Biochemist: The target is a putative pre-16S rRNA nuclease from Actinomycetes, possibly just one domain of it.

Target sequence: MPDGTRLGLDWGKARIGVAAANAGTTFAYPVETVTAGPDELQRLVSIVREFEPGVIYVGLPLTLKGERSFAAEFVLGKAAALAAVVAPVHVRLVDERMSTASASRSLGSAGRRAKQQRSVIDQAAAVEILQRAIDAEERDGEPVGEPAPKEEL

Starting minibinder: SMEIRTLERAYFLTSDAIDLLYEAYKAYEEGDEEGFDKAVKSLIKVIKGMGKSLKIFEELKRAAQ

Structure prediction before any mutation:
């Protein structure tokens, strides 16, 4: 039961979808899409300062059988780097197999081509990740997922 | 579907917005300036999120056709 706001991240190679839920509320909402790259942590830190979260949930894209993929290893590294710069804010990895965002990305690609479409899908995915984490918190009475790995210098 | 769930989230965020507005009203009545400022800041974030959720719904609906 984190005391503050919760953030949710869908961390892709090109873009990072960001969602939030206010302290004591049960519904996640979209915040923004951050461009991945050398300035991504600076932007994420700025968002963390604005929202003052108690916990950040990062979706961990496992295979359908629950195995770590190349995408999962990428996200684990990013979560560790984030955790190091936002301490003492907790960063936790949450299981994200068959997300609704994956299905919508298939539909979106077929009918669209704009950067706006990709931004929309990334934020929607972040909302789904965060909402599932909140629903599990309500059920369990505590933060869910696994702590981000420690970054070694 | 994702577009229907997105619209549902905007709908349920209305409940959060109502609660935050009530908290701001109570804080104002009690002279709790800090509580008022926090509730209003949170409310503005929820309202912006509702707007973005409706834009996401429109884009997902368009993509489904």
């Amino acid at each position: 039961m984190p005391d503050g706001t919760r953030l949710g991240l869908d961390w892709g190679k090109a873009r990072i979808g960001v969602a939030a839920a206010n302290a004591g509320t049960t519904f996640a909402y979209p915040v923004e899409t951050v461009t991945a790259g050398p300035d991504e942590l600076q932007r994420l830190v700025s968002i963390v300062r604005e929202f003052e979260p108690g916990v950040i949930y990062v979706g961990l894209p496992l295979t359908l059988k629950g195995e770590r993929s190349f995408a999962a290893e990428f996200v684990l590294g990013k979560a560790a780097a984030l955790a190091a710069v936002v301490a003492p804010v907790h960063v936790r990895l949450v299981d994200e197999r068959m997300s609704t965002a994956s299905a919508s990305r298939s539909l979106g690609s077929a009918g669209r081509r704009a950067k706006q479409q990709r931004s929309v899908i990334d934020q929607a995915a972040a909302v789904e990740i965060l909402q599932r984490a909140i629903d599990a918190e309500e059920r369990d009475g505590e933060p869910v997922g696994e702590p981000a790995p420690k970054e070694e210098l | 579907s994702m577009e229907i769930r997105t619209l549902e989230r905007a709908y349920f965020l209305t409940s959060d917005a109502i609660d935050l507005l009530y908290e701001a009203y109570k804080a104002y009545e009690e002279g709790d300036e800090e509580g008022f400022d926090k509730a209003v800041k949170s409310l503005i974030k929820v309202i912006k999120g509702m707007g973005k959720s409706l834009k996401i719904f429109e884009e997902l609906k368009r993509a489904a056709q």

Structural biologist: Every structure and binding outcome here is a prediction from a modeled interface, not a measurement.

Biochemist: What does S42Q/A63L do to the starting binder?

Structural biologist: The pair is predicted to be tolerated, with no real gain. Both sites are in the binder's second helix. Q42 keeps serine's backbone hydrogen bond with target N22 and adds side-chain packing there. L63 reaches target Q117 and I121, where alanine had no steady contact. The extra packing brings no evident benefit, so the starting design stays.

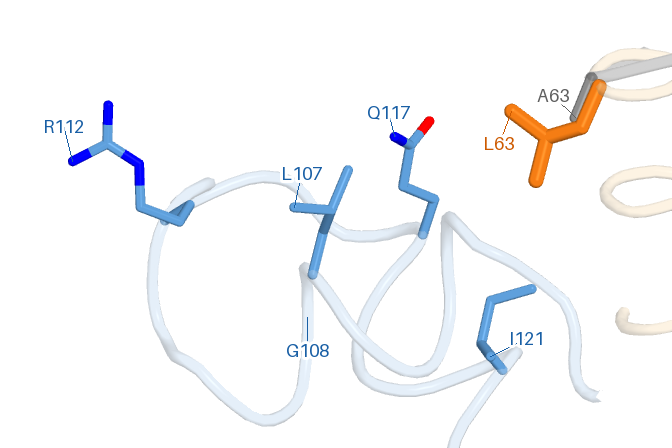
A63L near target Q117 and I121, with the old side chain in gray, the new one in orange and target residues in blue. Only one of the repeated predictions is pictured each time, with dashes for its possible hydrogen bonds; the text goes by what most predictions agree on, which may be fewer bonds.

Biochemist: How about R9K/I56M?

Structural biologist: That is expected to hurt, and it is dropped. In the starting design, R9 on the first helix lies against target V127 and Q131 and forms a salt bridge with E128, while I56 on the second helix packs against target P30 and V120. The variant has no reliable modeled placement, so its contacts cannot tell us which substitution is responsible.

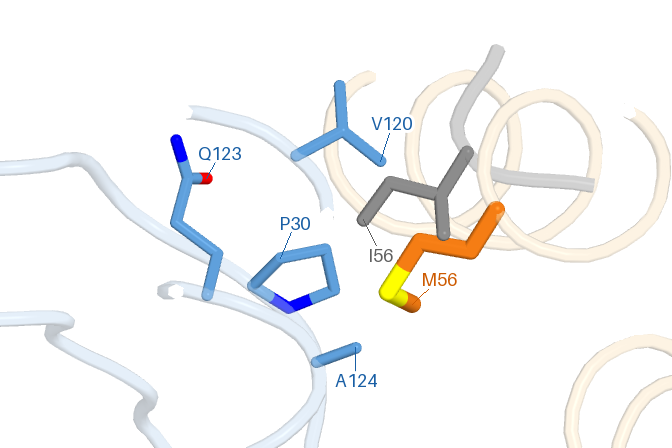
I56M beside target P30, V120, Q123 and A124.

Biochemist: And A63L by itself?

Structural biologist: Predicted affinity is essentially unchanged. Leucine meets target I121, and binder E59 picks up target Q117. A larger hydrophobic group fits near this end of the helix but seems to add little, so we keep alanine.

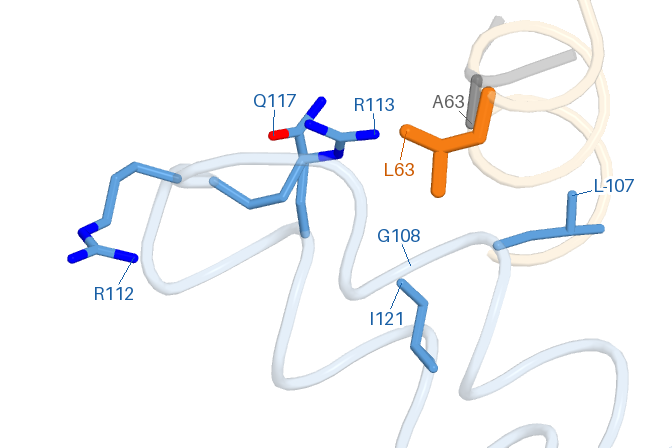
A63L with target R113, Q117 and I121 nearby.

Biochemist: What happens with K45H, in the second helix?

Structural biologist: It is predicted to boost binding. Lysine rests on target Y29 and F51 and hydrogen-bonds to the backbone of E50. Histidine keeps the aromatic neighbors while both packing against E50 and hydrogen-bonding to it. Binder K41 also engages E50, although binder R9 loses its packing on target Q131. A compact ring with polar nitrogens plausibly suits this mixed aromatic and acidic patch. This becomes the best design so far.

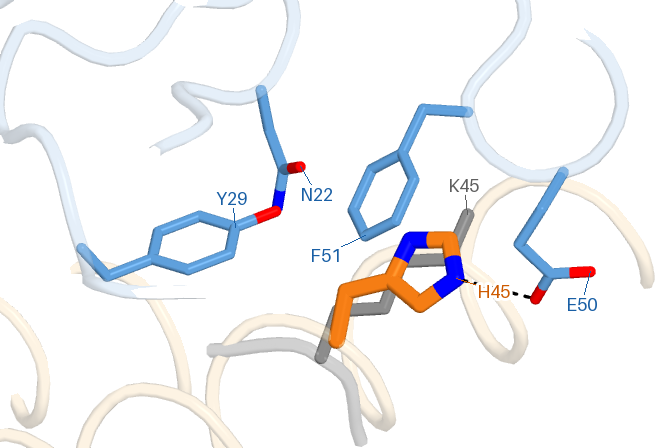
K45H among target Y29, E50 and F51.

Biochemist: What if that position takes arginine, H45R?

Structural biologist: Predicted affinity decreases. Arginine behaves much like the original lysine, touching target Y29 and F51 and bonding to the E50 backbone. The packing against E50 disappears, as does binder K41's hold on it. That suggests shape matters more here than a long, positively charged side chain. H45 stays.

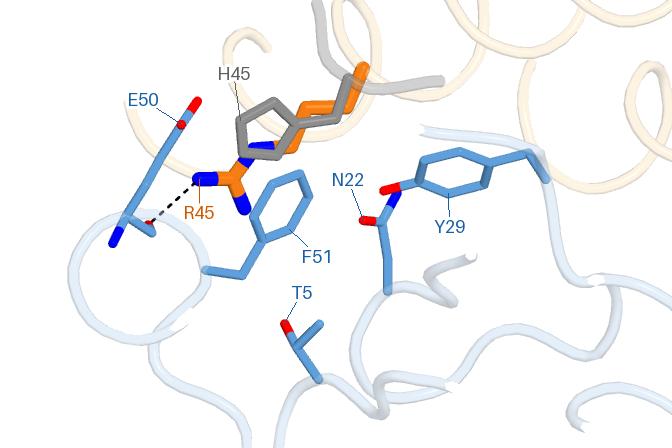
H45R facing target Y29, E50 and F51.

Biochemist: How does R9E/K52R compare with the best design so far?

Structural biologist: It is predicted to be neutral. Binder R9 packs against target V127 and hydrogen-bonds to Q131, whereas glutamate only grazes V127. In the second helix, R52 reproduces lysine's packing on target P30 and V31 and its bond to the V31 backbone. Arginine at 9 therefore looks dispensable, at least alongside R52. Neither substitution is kept.

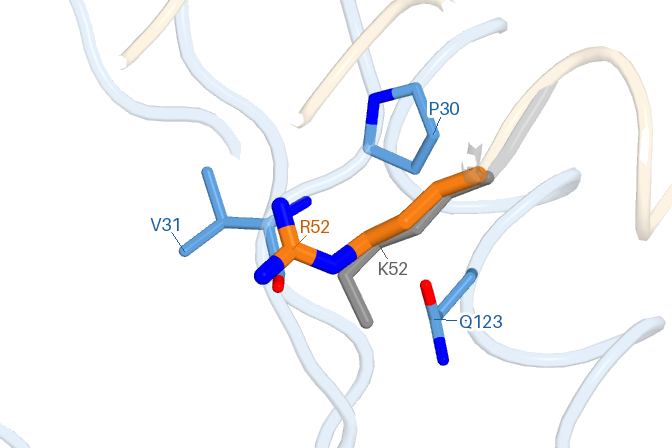
K52R next to target P30 and V31.

Biochemist: What about A63S?

Structural biologist: No meaningful change in binding is expected. Alanine only brushes target R113, and the serine hydroxyl forms a hydrogen bond with target Q117. A bond at the rim of an interface may do little more than replace one with water. Alanine remains.

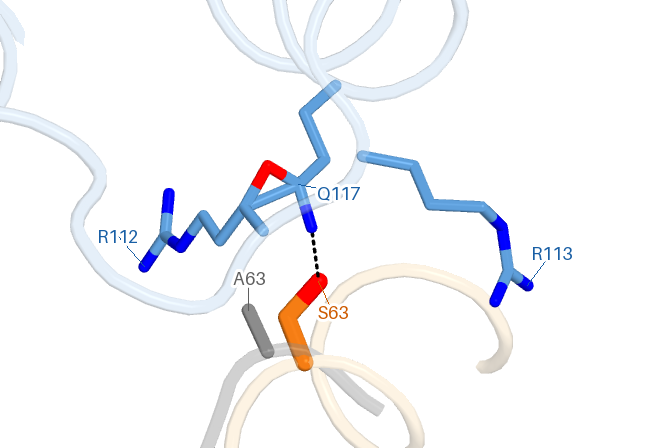
A63S near target R112, R113 and Q117.

Biochemist: And L13F/H45N?

Structural biologist: That gives a large predicted loss. L13, in the first helix, normally sits against target F27 and Y29, and H45 meets Y29 as well as E50 and F51. Both substitutions thus alter the binder's contacts with the same tyrosine. The variant cannot be placed on the target with confidence, and this design alone cannot divide the blame. It is discarded.

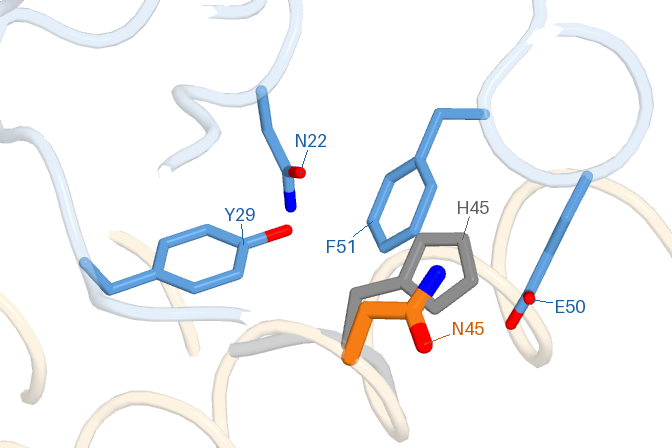
H45N beside target Y29, E50 and F51.

Biochemist: What comes of F12L/E59T?

Structural biologist: The combination is predicted to be advantageous. In the first helix, leucine preserves phenylalanine's contact with target F27, so an aromatic ring seems unnecessary. In the second, threonine packs against target Q117 as well as V120, which glutamate already touched. Binder R9 also regains its packing on target Q131. A short, branched, uncharged side chain may sit better by V120, but neither substitution is isolated. Both join H45 in the best design so far.

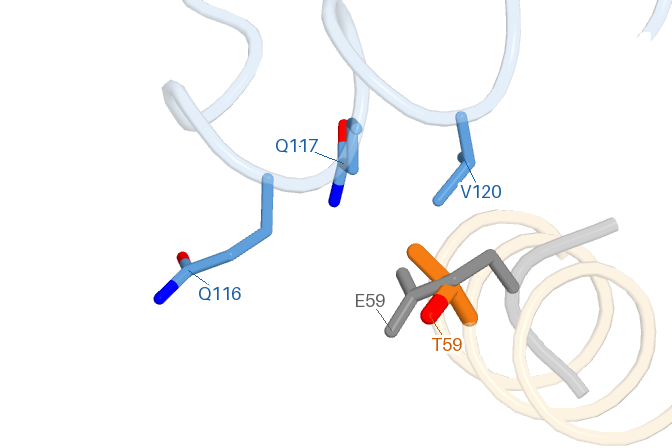
E59T alongside target Q116, Q117 and V120.

Biochemist: How does L13F/A63G fare?

Structural biologist: It is predicted to be severely damaging, and we set it aside. There is no trustworthy bound structure to inspect. Binder A63 only skims target Q117 and has accepted other side chains, though glycine can weaken a helix. L13 sits against target F27 and Y29, and its replacement by phenylalanine is shared with the earlier large loss, making it the likelier cause.

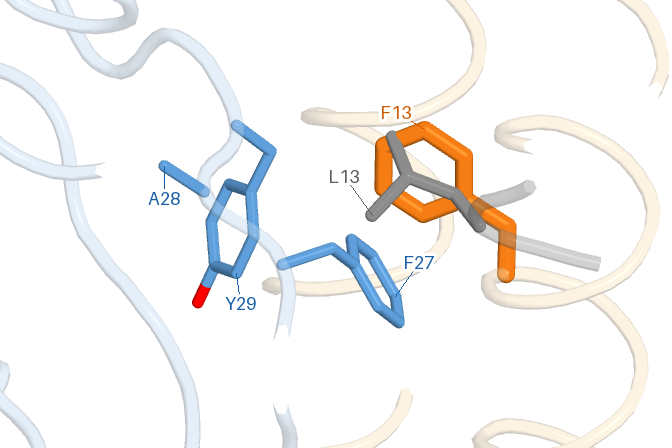
L13F by target F27, A28 and Y29.

Biochemist: What does R5D do, near the start of the first helix?

Structural biologist: The charge reversal is predicted to be tolerated. Arginine makes only glancing contact with target T100 in this design, and aspartate has no steady partner. The position appears to contribute little, and R5 is retained.

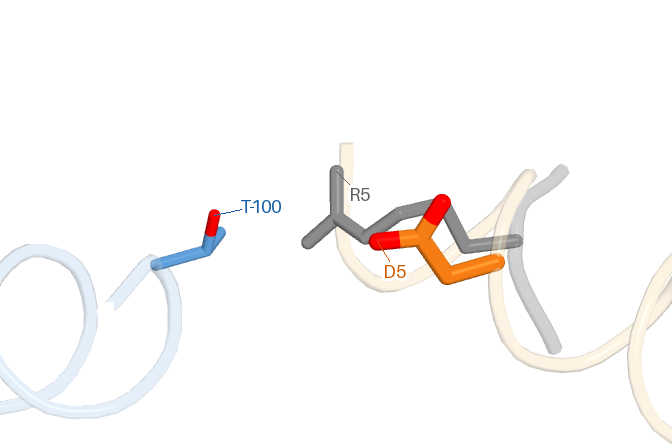
R5D near target T100.

Biochemist: And D16E, farther along that helix?

Structural biologist: Predicted binding stays about level. Aspartate packs against target T25 and F27 and hydrogen-bonds to the F27 backbone. The longer glutamate keeps T25 but bonds to target N22 instead. Elsewhere, binder R9 gains a bond to the target A28 backbone and binder K41 a salt bridge with target E52, while binder R9, L13 and S42 lose contacts with target Q131, F27 and N22, respectively. It looks like an even trade, so D16 stays.

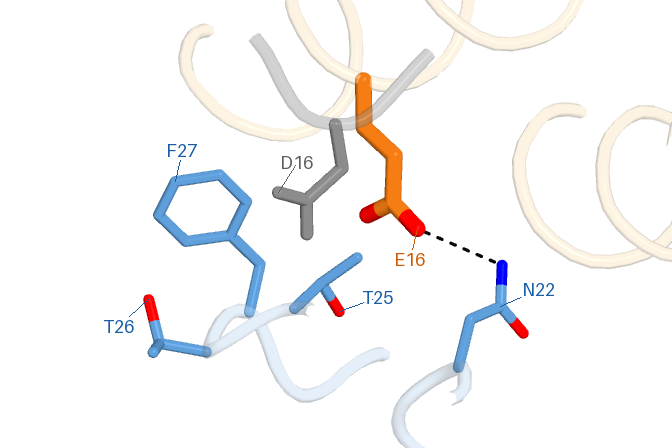
D16E beside target N22, T25, T26 and F27.

Biochemist: What about D16A/S53F?

Structural biologist: Predicted affinity decreases sharply. Alanine gives up aspartate's hydrogen bond and nearly all its packing on the target loop around F27. In the second helix, S53 only brushes target P30, whereas phenylalanine presses against A28, Y29, P30 and V127. Binder R9 exchanges target V127 and Q131 for a salt bridge with E128. The lost polar anchor, crowding by the ring, or both could be responsible. Neither substitution is carried forward.

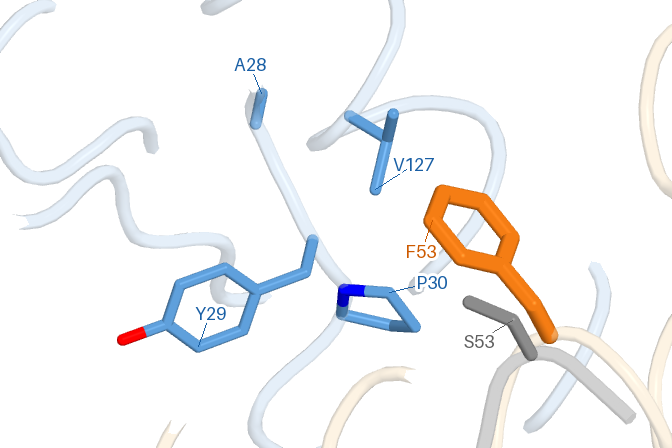
S53F among target A28, Y29, P30 and V127.

Biochemist: How does R5E/T59D come out?

Structural biologist: It is expected to diminish binding. Glutamate at binder position 5 loses only a faint contact with target T100. Aspartate at 59 keeps target V120 but loses Q117, and a new bond from binder R9 to the target A28 backbone does not compensate. Since an acid at 5 was tolerated before, T59D is the likelier cause, perhaps because a carboxylate suits this spot less well than threonine. We keep R5 and T59.

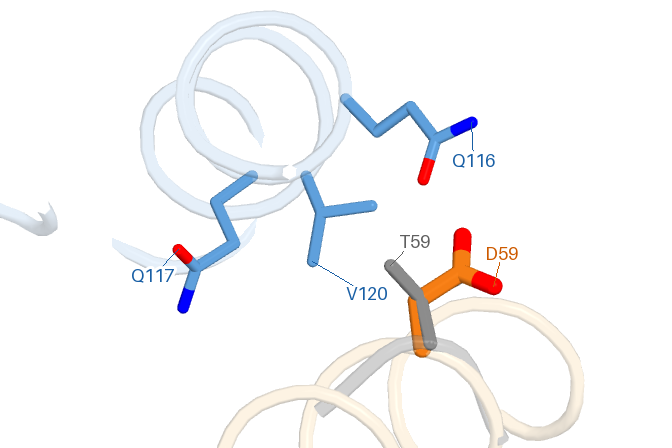
T59D next to target Q116, Q117 and V120.

Biochemist: And R5H/L13F?

Structural biologist: A large loss is predicted, with no dependable binding arrangement, so the pair is rejected. Binder R5 hardly meets target T100, while L13 rests on target F27 and Y29. L13F has now accompanied a steep predicted drop with three different partners. It never appears alone, but the pattern suggests that a rigid ring fits poorly in leucine's place.

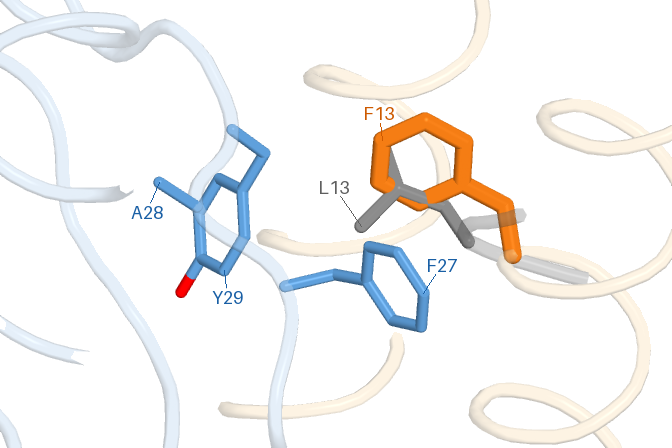
L13F against target F27, A28 and Y29.

Biochemist: What is the effect of T6N, in the first helix?

Structural biologist: It is expected to help. Threonine has no steady target contact, and asparagine only just reaches target A124, so the contacts do not really explain the improvement. N6 is carried into the best design so far.

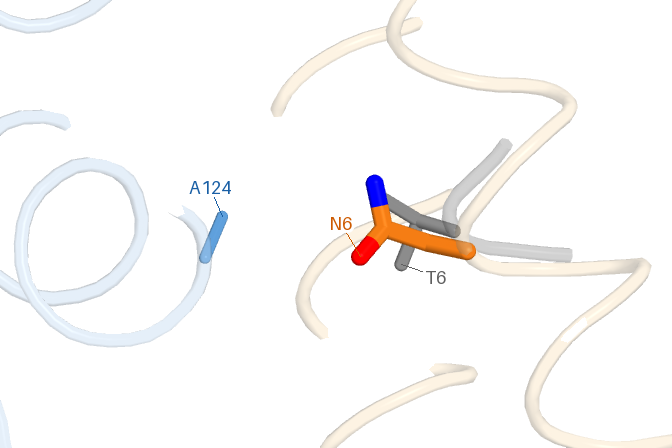
T6N near target A124.

Biochemist: What about S15E/K41M?

Structural biologist: That pair is predicted to be damaging. Binder position 15, in the first helix, has no steady target partner as serine or glutamate. K41 packs against target E50 and hydrogen-bonds to its backbone, but methionine lacks the amino group and scarcely touches it. Binder R9, L13 and S42 also lose contacts with target Q131, F27 and N22, respectively. Losing the lysine is the more direct explanation, though it is not isolated. Both substitutions are dropped.

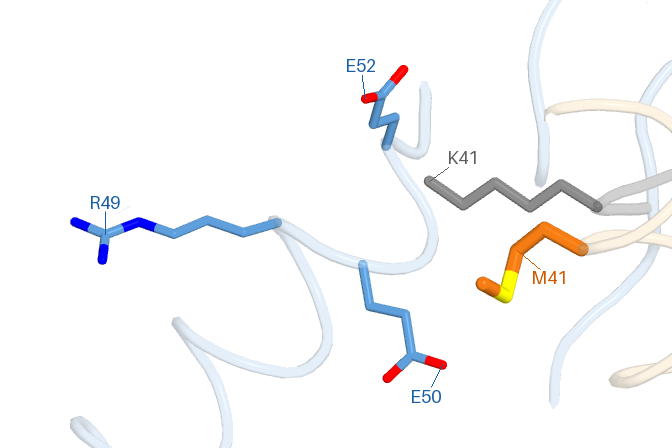
K41M beside target R49, E50 and E52.

Biochemist: How does L13H do?

Structural biologist: Predicted affinity falls steeply. Histidine still meets target F27 and Y29 and even adds a hydrogen bond to the A28 backbone. However, binder V46 loses target Y29, binder S42 loses its bond with target N22, and binder R9 swaps its bond to target Q131 for a salt bridge with E128. Burying a polar ring may be costly, and the results with phenylalanine suggest that ring shape is also a problem. L13 stays.

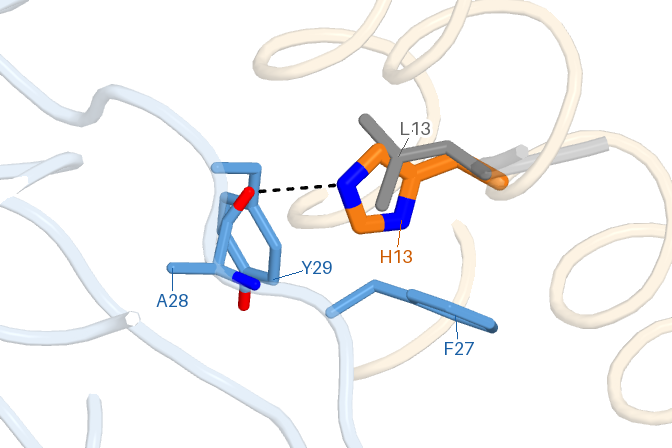
L13H beside target F27, A28 and Y29.

Biochemist: And D19K, in the first helix?

Structural biologist: It brings a predicted gain and is kept. Aspartate has no steady target contact, and lysine only grazes target T26. Nearby, though, binder D16 gains a hydrogen bond to the T26 backbone and binder L20 packs against target T25, while binder R5 loses a salt bridge with target E128. The benefit may be indirect, with this stretch of helix settling more closely against the target loop.

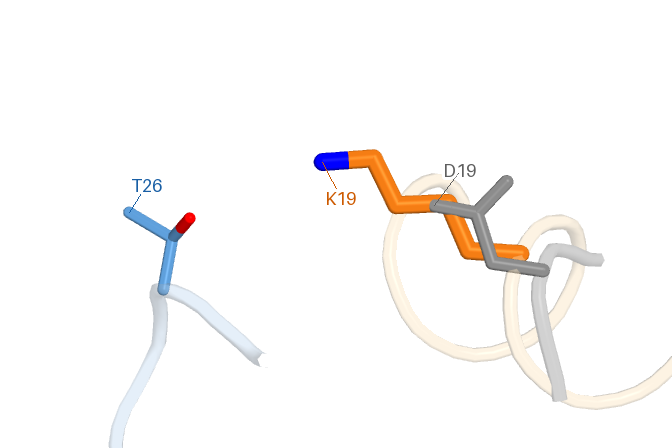
D19K near target T26.

Biochemist: Which design is best overall?

Structural biologist: The one combining T6N/F12L/D19K/K45H/E59T. It is predicted to bind far better than the starting design, and its interface is modeled with confidence.

Final sequence: SMEIRNLERAYLLTSDAIKLLYEAYKAYEEGDEEGFDKAVKSLIHVIKGMGKSLKIFETLKRAAQ

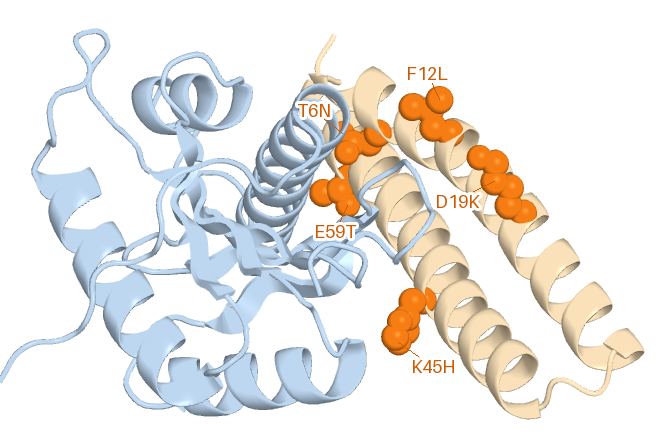
The whole final complex, with the target in pale blue, the binder in pale orange and the side chains that differ from the start as orange spheres.

Biochemist: So what does this target want from a binder?

Structural biologist: The predictions favor aliphatic side chains against target F27 and Y29, above all binder L13, supported by L12 and V46. Beside them, they favor histidine at binder position 45 to span target Y29, E50 and F51, with binder K41 also holding E50. Along target T25 to F27, the favored arrangement has an acidic hydrogen-bond acceptor at binder position 16, with K19 and L20 nearby. Binder N6 is also favored, for no clear structural reason.

Farther along, a long basic residue at binder position 52 bonds to the target V31 backbone, binder I56 covers target P30 and V120, and binder T59 and L60 meet V120 too. Binder R9 reaches target A28, V127 and Q131 but may be replaceable, and binder positions 5 and 63 seem permissive.

The predictions argue against phenylalanine or histidine at binder position 13 and against lysine or arginine at 45. Less certainly, since these substitutions come in pairs, they disfavor an acid at 59, a bulky ring at 53, methionine at 56, and removing the polar groups at 16 or 41. Throughout, they favor side chains that fit while preserving their neighbors' contacts over those that merely add contacts of their own.